Designing an antibody Fv against an actinomycete SsgA family sporulation/cell division regulator

Target sequence: MEAEYYSAVSEDGDRIEDPSEDALFMMIGDLDGTDNTFLAVRPAGGASGWSVSVTLLDGGRFEVVRRDTARDEHEVTVSASPNDIARELTIWLAARDTGAR

Starting heavy (HC) and light (LC) chains, each numbered sequentially: VH: EVQLQESGPSLVKPSQTLSLTCSVTGDSITKGLWSWIRKFPGNKLEYMGYISSDGVTDYHPSLKSRISITRDTSKNQYYLQLNSVTTEDTATYYCARLSGDYWGQGTSVTVSS VL: DIVLTQSPATLSVTPGDSVSLSCRASQSVGSNFHWYQQKSHESPRLLIKYVSELESGIPSRFSGSGSGTDFTLSINSVETEDFGMYFCQQNMPFLATFGGGTKLEIK

The predicted pose of the binder on its target:
């Protein structure tokens, strides 16, 4: 059970190592308002200063929280589009990995 | 109806290992995140860590060097081990699945010589 | 590491008073922010999930508000059954943290 760059885990316990954009889209689509309400993406190895969460809100919108302490970034955004979220997250995550070894 | 029940010793000597069991009924521990949380004298809560449905764990940074959370899916139980305890580990220990707001009744553990 | 700071530590009120409890996060936590109640000899109980969503079975005198780093739990017309501890909590990522608690007690 080893991610090379990062892993995504949902509240229901599903885990995908180094998820593709499509995998993130599917995980976001699996969120519900009861027992699987959010997912998080974390760096491999666990010691990095960044993380992401995606939370399903009432009304079918999603809240995305991005943190990166190395870049002093703390952003909260809201979107109704799992496709847009998955694409934007994939770009954001790629910017984290290009700085890693 | 998910139910959680803690069990284990109420008294542990300093430097020993505290071992607790959470027995789960009403749902399988192979789904969800299963947590240990403790309440200190003075009513402070500390989230200790969790074990996921696939057996992966994550722990509070202050506990990482001495905590272990494990499970036995055939018994539908998960476990806390806390090594090298001191009197500062005296607390009420809860097992919980925060998703759905399911908590055990808590078990009081005193660390004393 | 996200720190949740609750204030005040103790709030002494007469039944019928309306009160507000404050929780401040050291970093923006979004909406994955919750309030718990713990009465004497009981396990914690979820009151408010996702900042403002009232949990099933919780009286409507409880409400939550806030965003970013500042959050408030309000109790309109406190009843005797409401005395006890109140904790804010966030779980982002999945390692939850709790605030230090506010004790609501009878004046």
């Amino acid at each position: 059970m080893e991610a090379e760059y990062y892993s995504a885990v949902s509240e229901d316990g599903d885990r995908i190592e180094d998820p593709s954009e499509d995998a993130l889209f599917m995980m976001i689509g699996d969120l519900d308002g009861t027992d699987n309400t959010f997912l998080a993406v974390r760096p491999a190895g666990g010691a990095s200063g960044w993380s992401v969460s995606v939370t399903l809100l009432d009304g079918g919108r999603f809240e995305v929280v991005r943190r990166d302490t190395a870049r002093d970034e703390h952003e909260v955004t809201v979107s109704a589009s799992p496709n847009d979220i998955a694409r934007e997250l994939t770009i954001w995550l790629a910017a984290r990995d290009t700085g890693a070894r | 109806e998910v139910q959680l029940q803690e069990s284990g010793p109420s008294l542990v000597k300093p430097s020993q290992t505290l071992s607790l069991t959470c027995s789960v009924t009403g749902d399988s521990i192979t789904k969800g995140l299963w947590s240990w949380i403790r309440k200190f004298p003075g009513n402070k809560l500390e989230y200790m860590g969790y074990i996921s449905s696939d057996g992966v764990t994550d722990y509070h940074p202050s506990l990482k060097s001495r905590i272990s959370i494990t499970r036995d899916t055939s018994k539908n139980q998960y476990y806390l081990q806390l090594n090298s305890v001191t009197t500062e580990d005296t607390a009420t220990y809860y097992c919980a699945r925060l998703s759905g707001d399911y908590w055990g009744q808590g078990t009081s553990v005193t660390v004393s010589s | 590491d996200i720190v949740l700071t609750q204030s005040p530590a103790t709030l002494s009120v007469t039944p019928g008073d309306s009160v507000s409890l404050s929780c401040r996060a050291s970093q923006s936590v979004g909406s994955n922010f919750h309030w718990y109640q713990q009465k004497s000899h009981e396990s914690p109980r979820l009151l408010i999930k996702y900042v403002s969503e009232l949990e099933s079975g919780i009286p409507s005198r409880f409400s939550g508000s806030g965003s970013g780093t500042d959050f408030t739990l309000s109790i309109n017309s406190v009843e005797t059954e409401d005395f006890g501890m109140y904790f804010c909590q966030q779980n982002m990522p999945f390692l939850a943290t709790f605030g230090g608690g506010t004790k609501l007690e009878i004046k």

Every structure and binding verdict here comes from computation, not from experiment.

1. The first candidate changes HC Arg97 to Phe and LC Phe94 to Tyr. The arginine only grazes target Asp35, while Phe94 lies against target Val9, Ser10, Glu11, Phe38, Leu39 and Ala40. The pair is predicted to weaken binding greatly. No reliable pose emerges, though a hydroxyl may be hard to bury in that largely nonpolar patch.

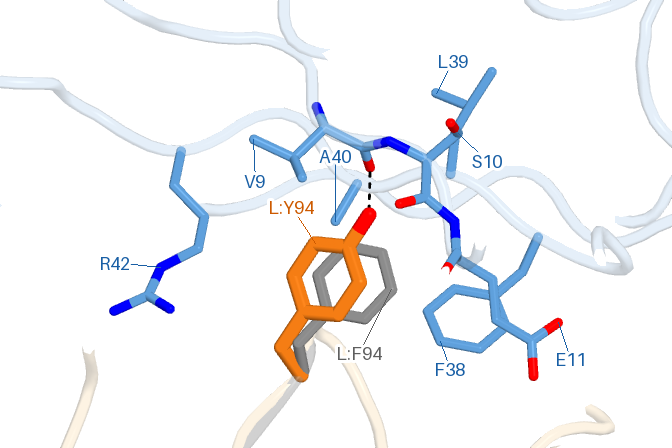
LC Phe94 (gray) to Tyr (orange), with target residues including Val9, Phe38 and Ala40 in blue. In every panel, a dashed line is a polar contact in that particular model; the text counts only contacts that most of the models share.

2. HC Asp58 to Leu comes with HC Arg97 to Val. Asp58 forms a salt bridge with target Arg42, and Arg97 brushes target Asp35. This candidate is expected to be a much weaker binder than the start. Its placement is uncertain, but leucine cannot supply the charge that pairs with Arg42.

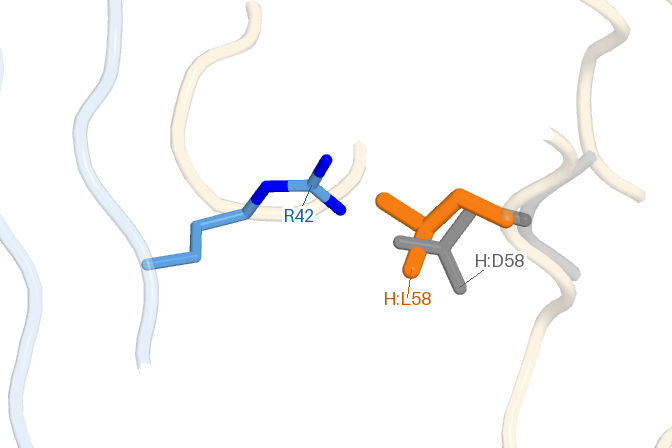
HC Asp58 to Leu, beside target Arg42.

3. HC Ser99 to Gly and LC Ser31 to Arg replace serines that hydrogen-bond to target Glu11 and Glu63, respectively. Together they are predicted to impair binding severely, leaving the start as the incumbent. Without a dependable pose, the loss of two well-placed hydroxyls is only a plausible explanation.

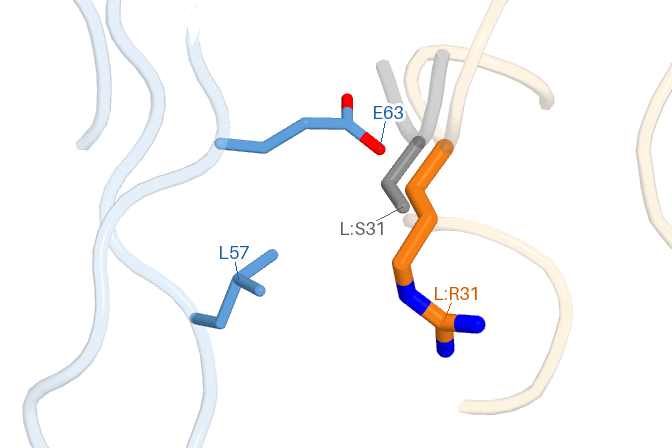
LC Ser31 to Arg, near target Leu57 and Glu63.

4. Next are HC Val56 to Ser and LC Pro93 to Gly, at positions resting against target Arg15 and Arg42, respectively. The pair is predicted to strengthen binding greatly, and both are kept. Ser56 still meets Arg15, Gly93 only skims target Ala40 and Arg42, and the LC Met92 backbone gains a hydrogen bond to target Ser53. Contacts lapse between HC Asp54 and Arg15, and between LC Asn91 and target Phe38. Removing proline may let the loop settle better, though neither replacement is tested alone.

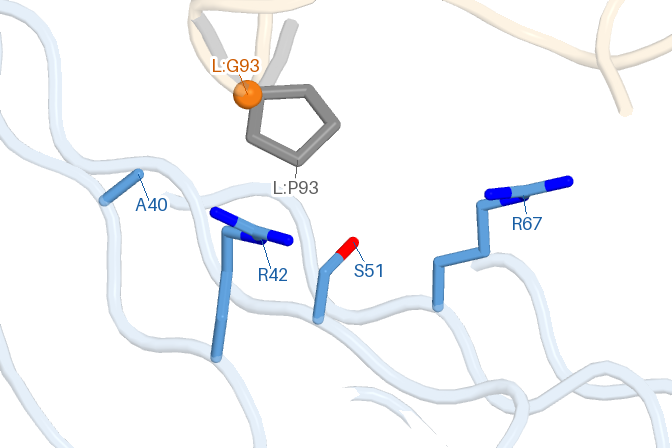
LC Pro93 to Gly, with target Ala40, Arg42, Ser51 and Arg67.

5. LC Tyr50 to Thr is paired with LC Phe94 to Tyr. Tyr50 covers target Thr37 and Thr55, and Phe94 fills the patch around target Val9 and Phe38. The combination is predicted to be very harmful. Thr50 makes no lasting contact, and Tyr94 lies against only target Ala40 and Arg42, suggesting that two useful aromatic contacts are compromised at once.

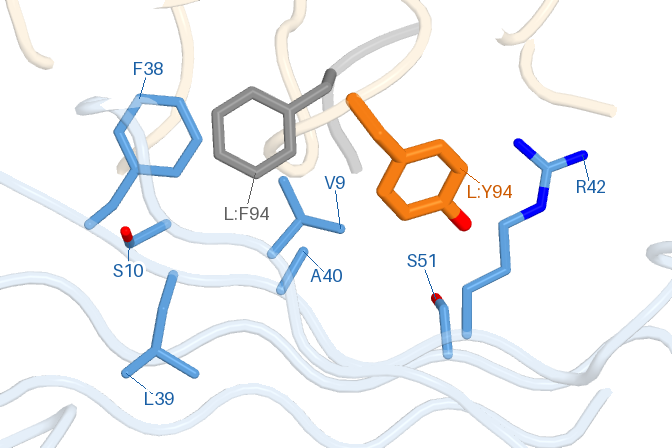
LC Phe94 to Tyr, among target Val9, Phe38, Ala40 and Arg42.

6. HC Asp58 to Leu now accompanies LC Gly30 to Arg. Asp58 pairs with target Arg42, while Gly30 lightly touches target Glu63 and Val65. A much weaker binder than the incumbent is expected. The complex cannot be placed reliably; the missing carboxylate or the added bulk could be responsible.

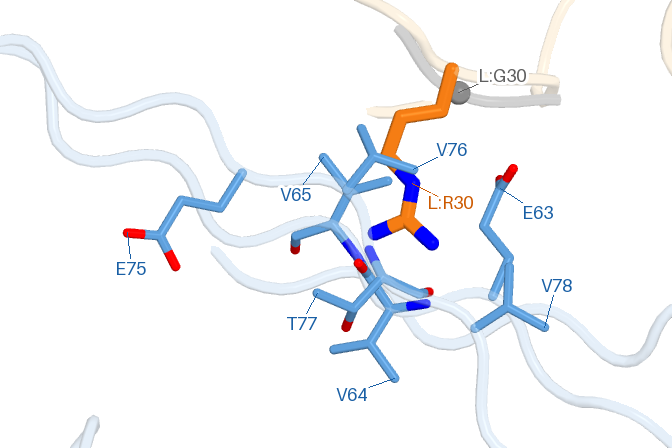
LC Gly30 to Arg, overlaid on the incumbent's pose near target Glu63, Val65 and Val76.

7. This candidate takes HC Gly32 to His and LC Ser28 to Pro. Gly32 shares a backbone-to-backbone hydrogen bond with target Asp12, and Ser28 grazes target His74 and Val76. The replacements are predicted to weaken binding sharply. No trustworthy pose results, but either could disturb its loop's backbone geometry.

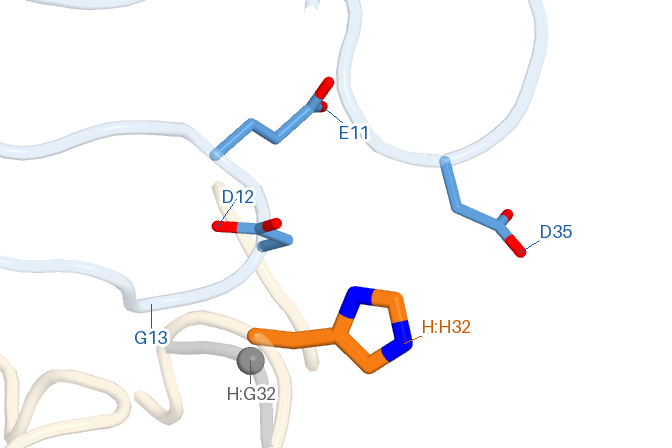
HC Gly32 to His, overlaid on the incumbent's pose by target Glu11, Asp12, Gly13 and Asp35.

8. HC Ser56 to Gly and HC Asp58 to Tyr alter the partners of target Arg15 and Arg42, respectively. They are predicted to impair binding greatly. The pose is unresolved, as with both earlier candidates lacking Asp58, which hints that its salt bridge matters.

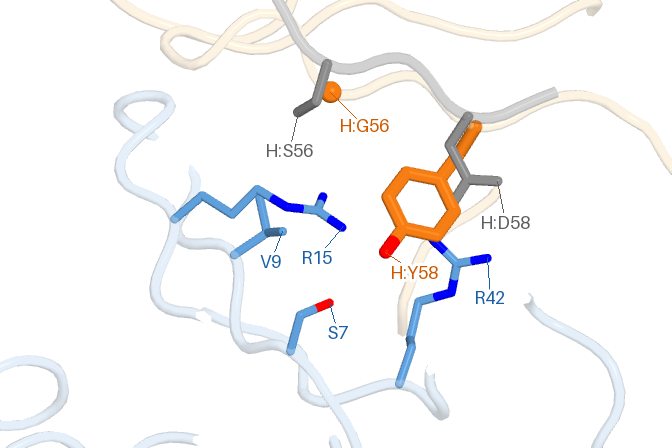
HC Ser56 to Gly and Asp58 to Tyr, overlaid on the incumbent's pose near target Arg15 and Arg42.

9. HC Ser53 to Gly comes with LC Leu95 to Glu. The serine hydrogen-bonds to the backbone of target Gly13, and the leucine scarcely reaches target Arg42. This candidate is expected to be a stronger binder and becomes the incumbent. Gly53 has no stable contact, but Glu95 forms salt bridges with target Arg42 and Arg67. HC Arg97 pairs with target Asp35, LC Asn91 regains target Phe38, and LC Gly93 takes over the bond to target Ser53, while HC Ser99 loses its hydrogen bond to target Glu11. An acid between two arginines is a likely source of the gain, though the glycine may contribute.

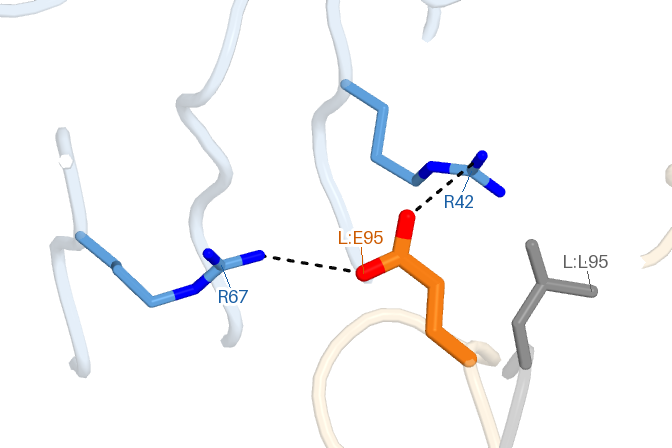
LC Leu95 to Glu, with target Arg42 and Arg67.

10. HC Tyr50 to Leu and HC Gly53 to Asp change a residue that just brushes target Val9 and one with no persistent contact. The pair is predicted to be very harmful. No convincing pose is found, and those sparse contacts do not explain why.

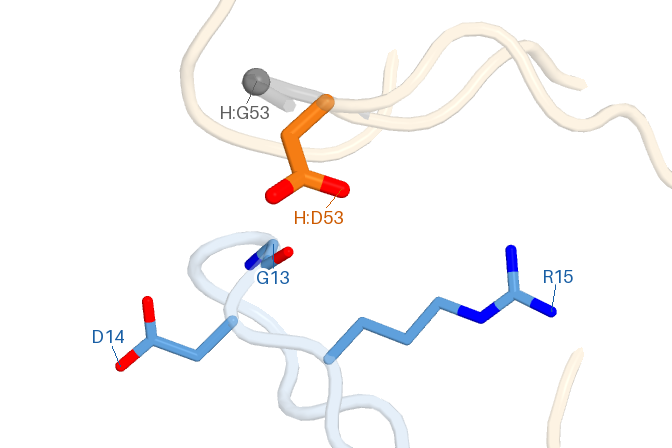
HC Gly53 to Asp, near target Gly13, Asp14 and Arg15.

11. LC Met92 to Leu is a single replacement at a position lying against target Val65. It is predicted to improve binding and is carried forward. Leu92 keeps that contact, HC Ser56 gains a hydrogen bond to target Arg15, and LC Ile2 meets target Arg67, although HC Arg97 loses its salt bridge. The branched, less flexible leucine may fit this nonpolar spot more snugly.

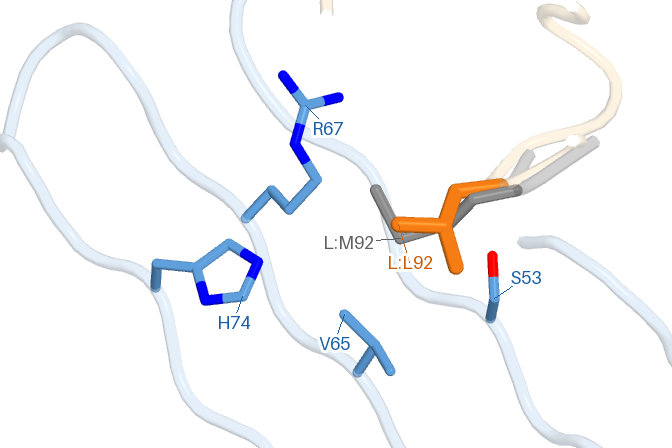
LC Met92 to Leu, with target Ser53, Val65, Arg67 and His74.

12. HC Tyr50 to His joins LC Leu92 to Ala. The tyrosine grazes target Val9, and the leucine sits on target Val65. The result is expected to be a far weaker binder. His50 holds no steady contact, Ala92 only skims target Ser53, and LC Gln27 loses its hydrogen bond to target Arg67. Alanine is probably too short to cover Val65, though the histidine may share the blame.

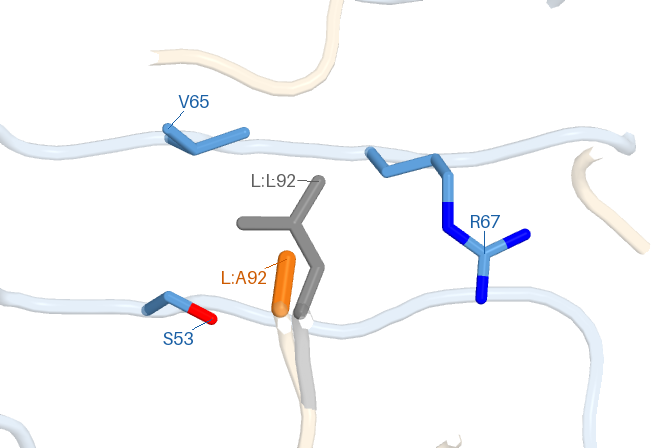
LC Leu92 to Ala, with target Ser53, Val65 and Arg67.

13. HC Gly32 to Ser and LC Leu92 to Lys change the backbone partner of target Asp12 and the side chain covering target Val65. They are predicted to impair binding severely. No pose is dependable, but a charge against valine would plausibly be costly, as might losing glycine's flexibility.

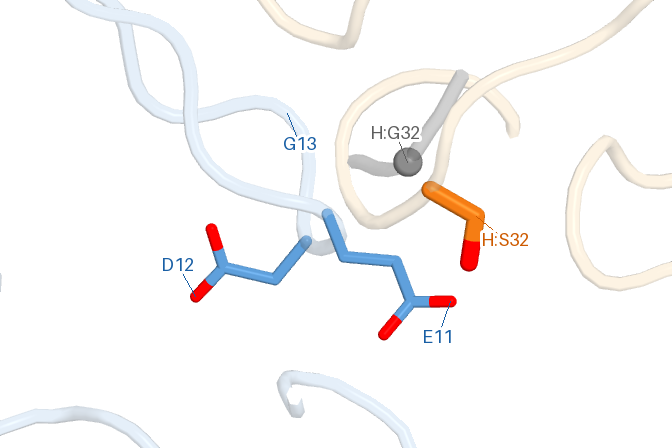
HC Gly32 to Ser, overlaid on the incumbent's pose by target Glu11, Asp12 and Gly13.

14. HC Tyr50 to Arg is tried alone, replacing a ring that lightly touches target Val9. It is predicted to be very harmful. The pose shifts, with Arg50 forming salt bridges to target Glu21 and Asp22 while approaching the like charge of target Arg87. HC Leu33 leaves target Val9 and Gly13, and HC Ser56 loses its bond to target Arg15. The new ion pairs apparently cannot repay that disruption.

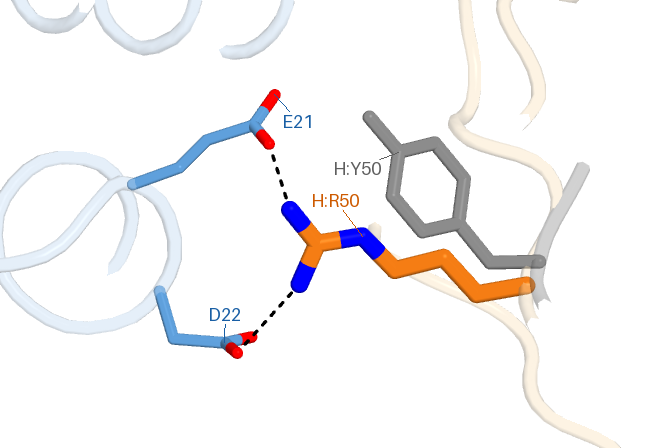
HC Tyr50 to Arg near target Glu21 and Asp22, with the incumbent laid onto the candidate's pose.

15. HC Gly32 to Arg and HC Leu33 to Ile alter neighbours, the first bonded to the backbone of target Asp12 and the second resting on target Val9 and Gly13. The pair is predicted to weaken binding greatly. Arg32 keeps the backbone bond and adds a salt bridge to target Asp35, while Ile33 trades Val9 for target Glu11. HC Ser99 loses Glu11 and Asp35, and LC Asn91 loses target Phe38, so the rearrangement seems to cost more than it adds.

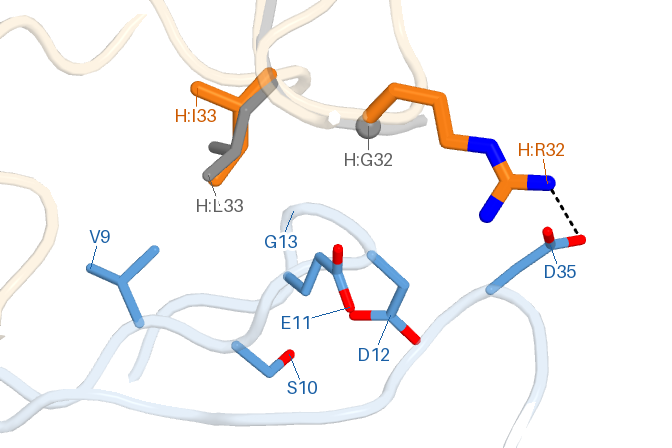
HC Gly32 to Arg and Leu33 to Ile, with target Val9, Glu11, Asp12, Gly13 and Asp35.

16. HC Ser56 to Trp is combined with LC Gly30 to His. Ser56 hydrogen-bonds to target Arg15, and Gly30 brushes target Glu63 and Val65. A much weaker binder is expected. Trp56 lies against target Val9 and Arg15 without the hydrogen bond, and His30 meets target Val65 and Val76. The added packing does not explain the drop; the lost bond or loop strain might.

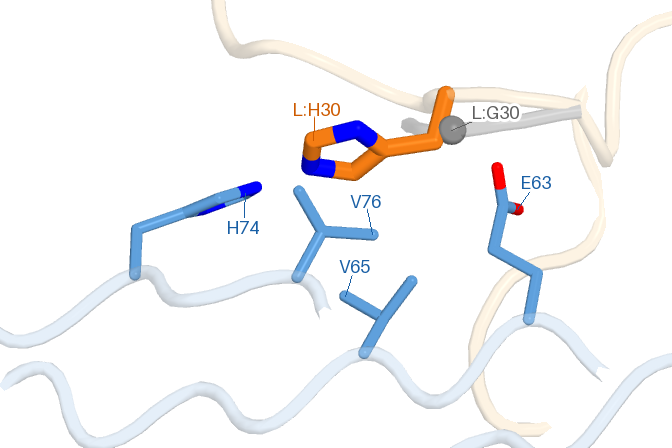
LC Gly30 to His, with target Glu63, Val65, His74 and Val76.

17. HC Ser52 to Thr accompanies LC Asn32 to Thr. The serine grazes target Gly13, and the asparagine skims target Phe38, Thr55 and Glu63. The replacements are predicted to impair binding greatly. Thr52 still only grazes Gly13, Thr32 settles against Thr55, and HC Leu33 loses Gly13. These small shifts hardly account for so large an effect.

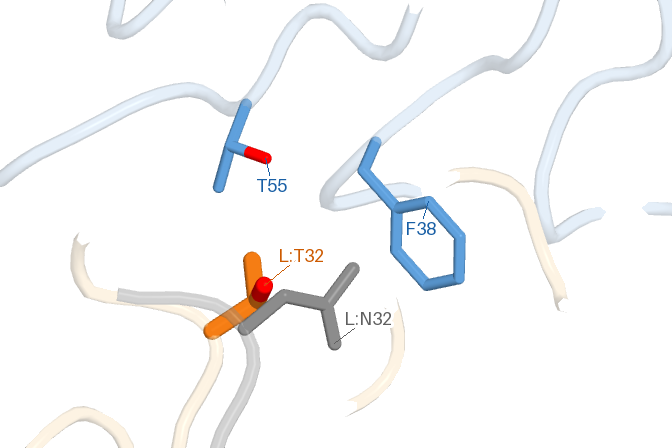
LC Asn32 to Thr, beside target Phe38 and Thr55.

The best design is candidate 11, which carries HC Ser53 to Gly and Val56 to Ser, with LC Met92 to Leu, Pro93 to Gly and Leu95 to Glu. Its interface is confidently modelled, and it is expected to be a much stronger binder than the start.

Final sequence: VH: EVQLQESGPSLVKPSQTLSLTCSVTGDSITKGLWSWIRKFPGNKLEYMGYISGDGSTDYHPSLKSRISITRDTSKNQYYLQLNSVTTEDTATYYCARLSGDYWGQGTSVTVSS VL: DIVLTQSPATLSVTPGDSVSLSCRASQSVGSNFHWYQQKSHESPRLLIKYVSELESGIPSRFSGSGSGTDFTLSINSVETEDFGMYFCQQNLGFEATFGGGTKLEIK

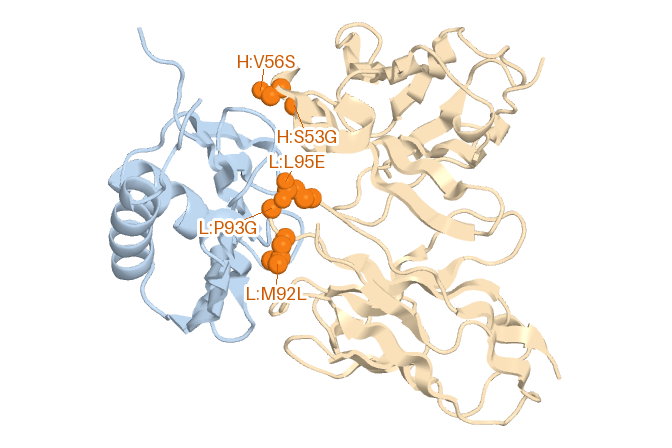
The final complex, with the target pale blue, the binder pale orange and side chains that differ from the start as orange spheres.

Against this target, the predictions favor an interface centred on the third LC hypervariable loop: Phe94 on the patch around target Val9, Phe38 and Ala40, leucine at 92 over target Val65, glycine at 93 with its backbone bonded to target Ser53, and glutamate at 95. That acid and HC Asp58 both pair with target Arg42. Around this core they favor small residues that make hydrogen bonds, namely HC Gly32 to target Asp12, HC Ser56 to target Arg15 and LC Ser31 to target Glu63. HC Leu33 adds packing on target Val9, and LC Tyr50 on target Thr37 and Thr55.

The predictions disfavor tyrosine at LC 94, a tiny or charged residue at LC 92, loss of the acid at HC 58, added side chains at HC 32 or LC 30, and replacing HC Tyr50, despite its slight contact. New salt bridges appear not to pay when they displace existing contacts. Only LC Met92 to Leu and HC Tyr50 to Arg are tested alone, so the other preferences are inferred from paired replacements and modelled contacts.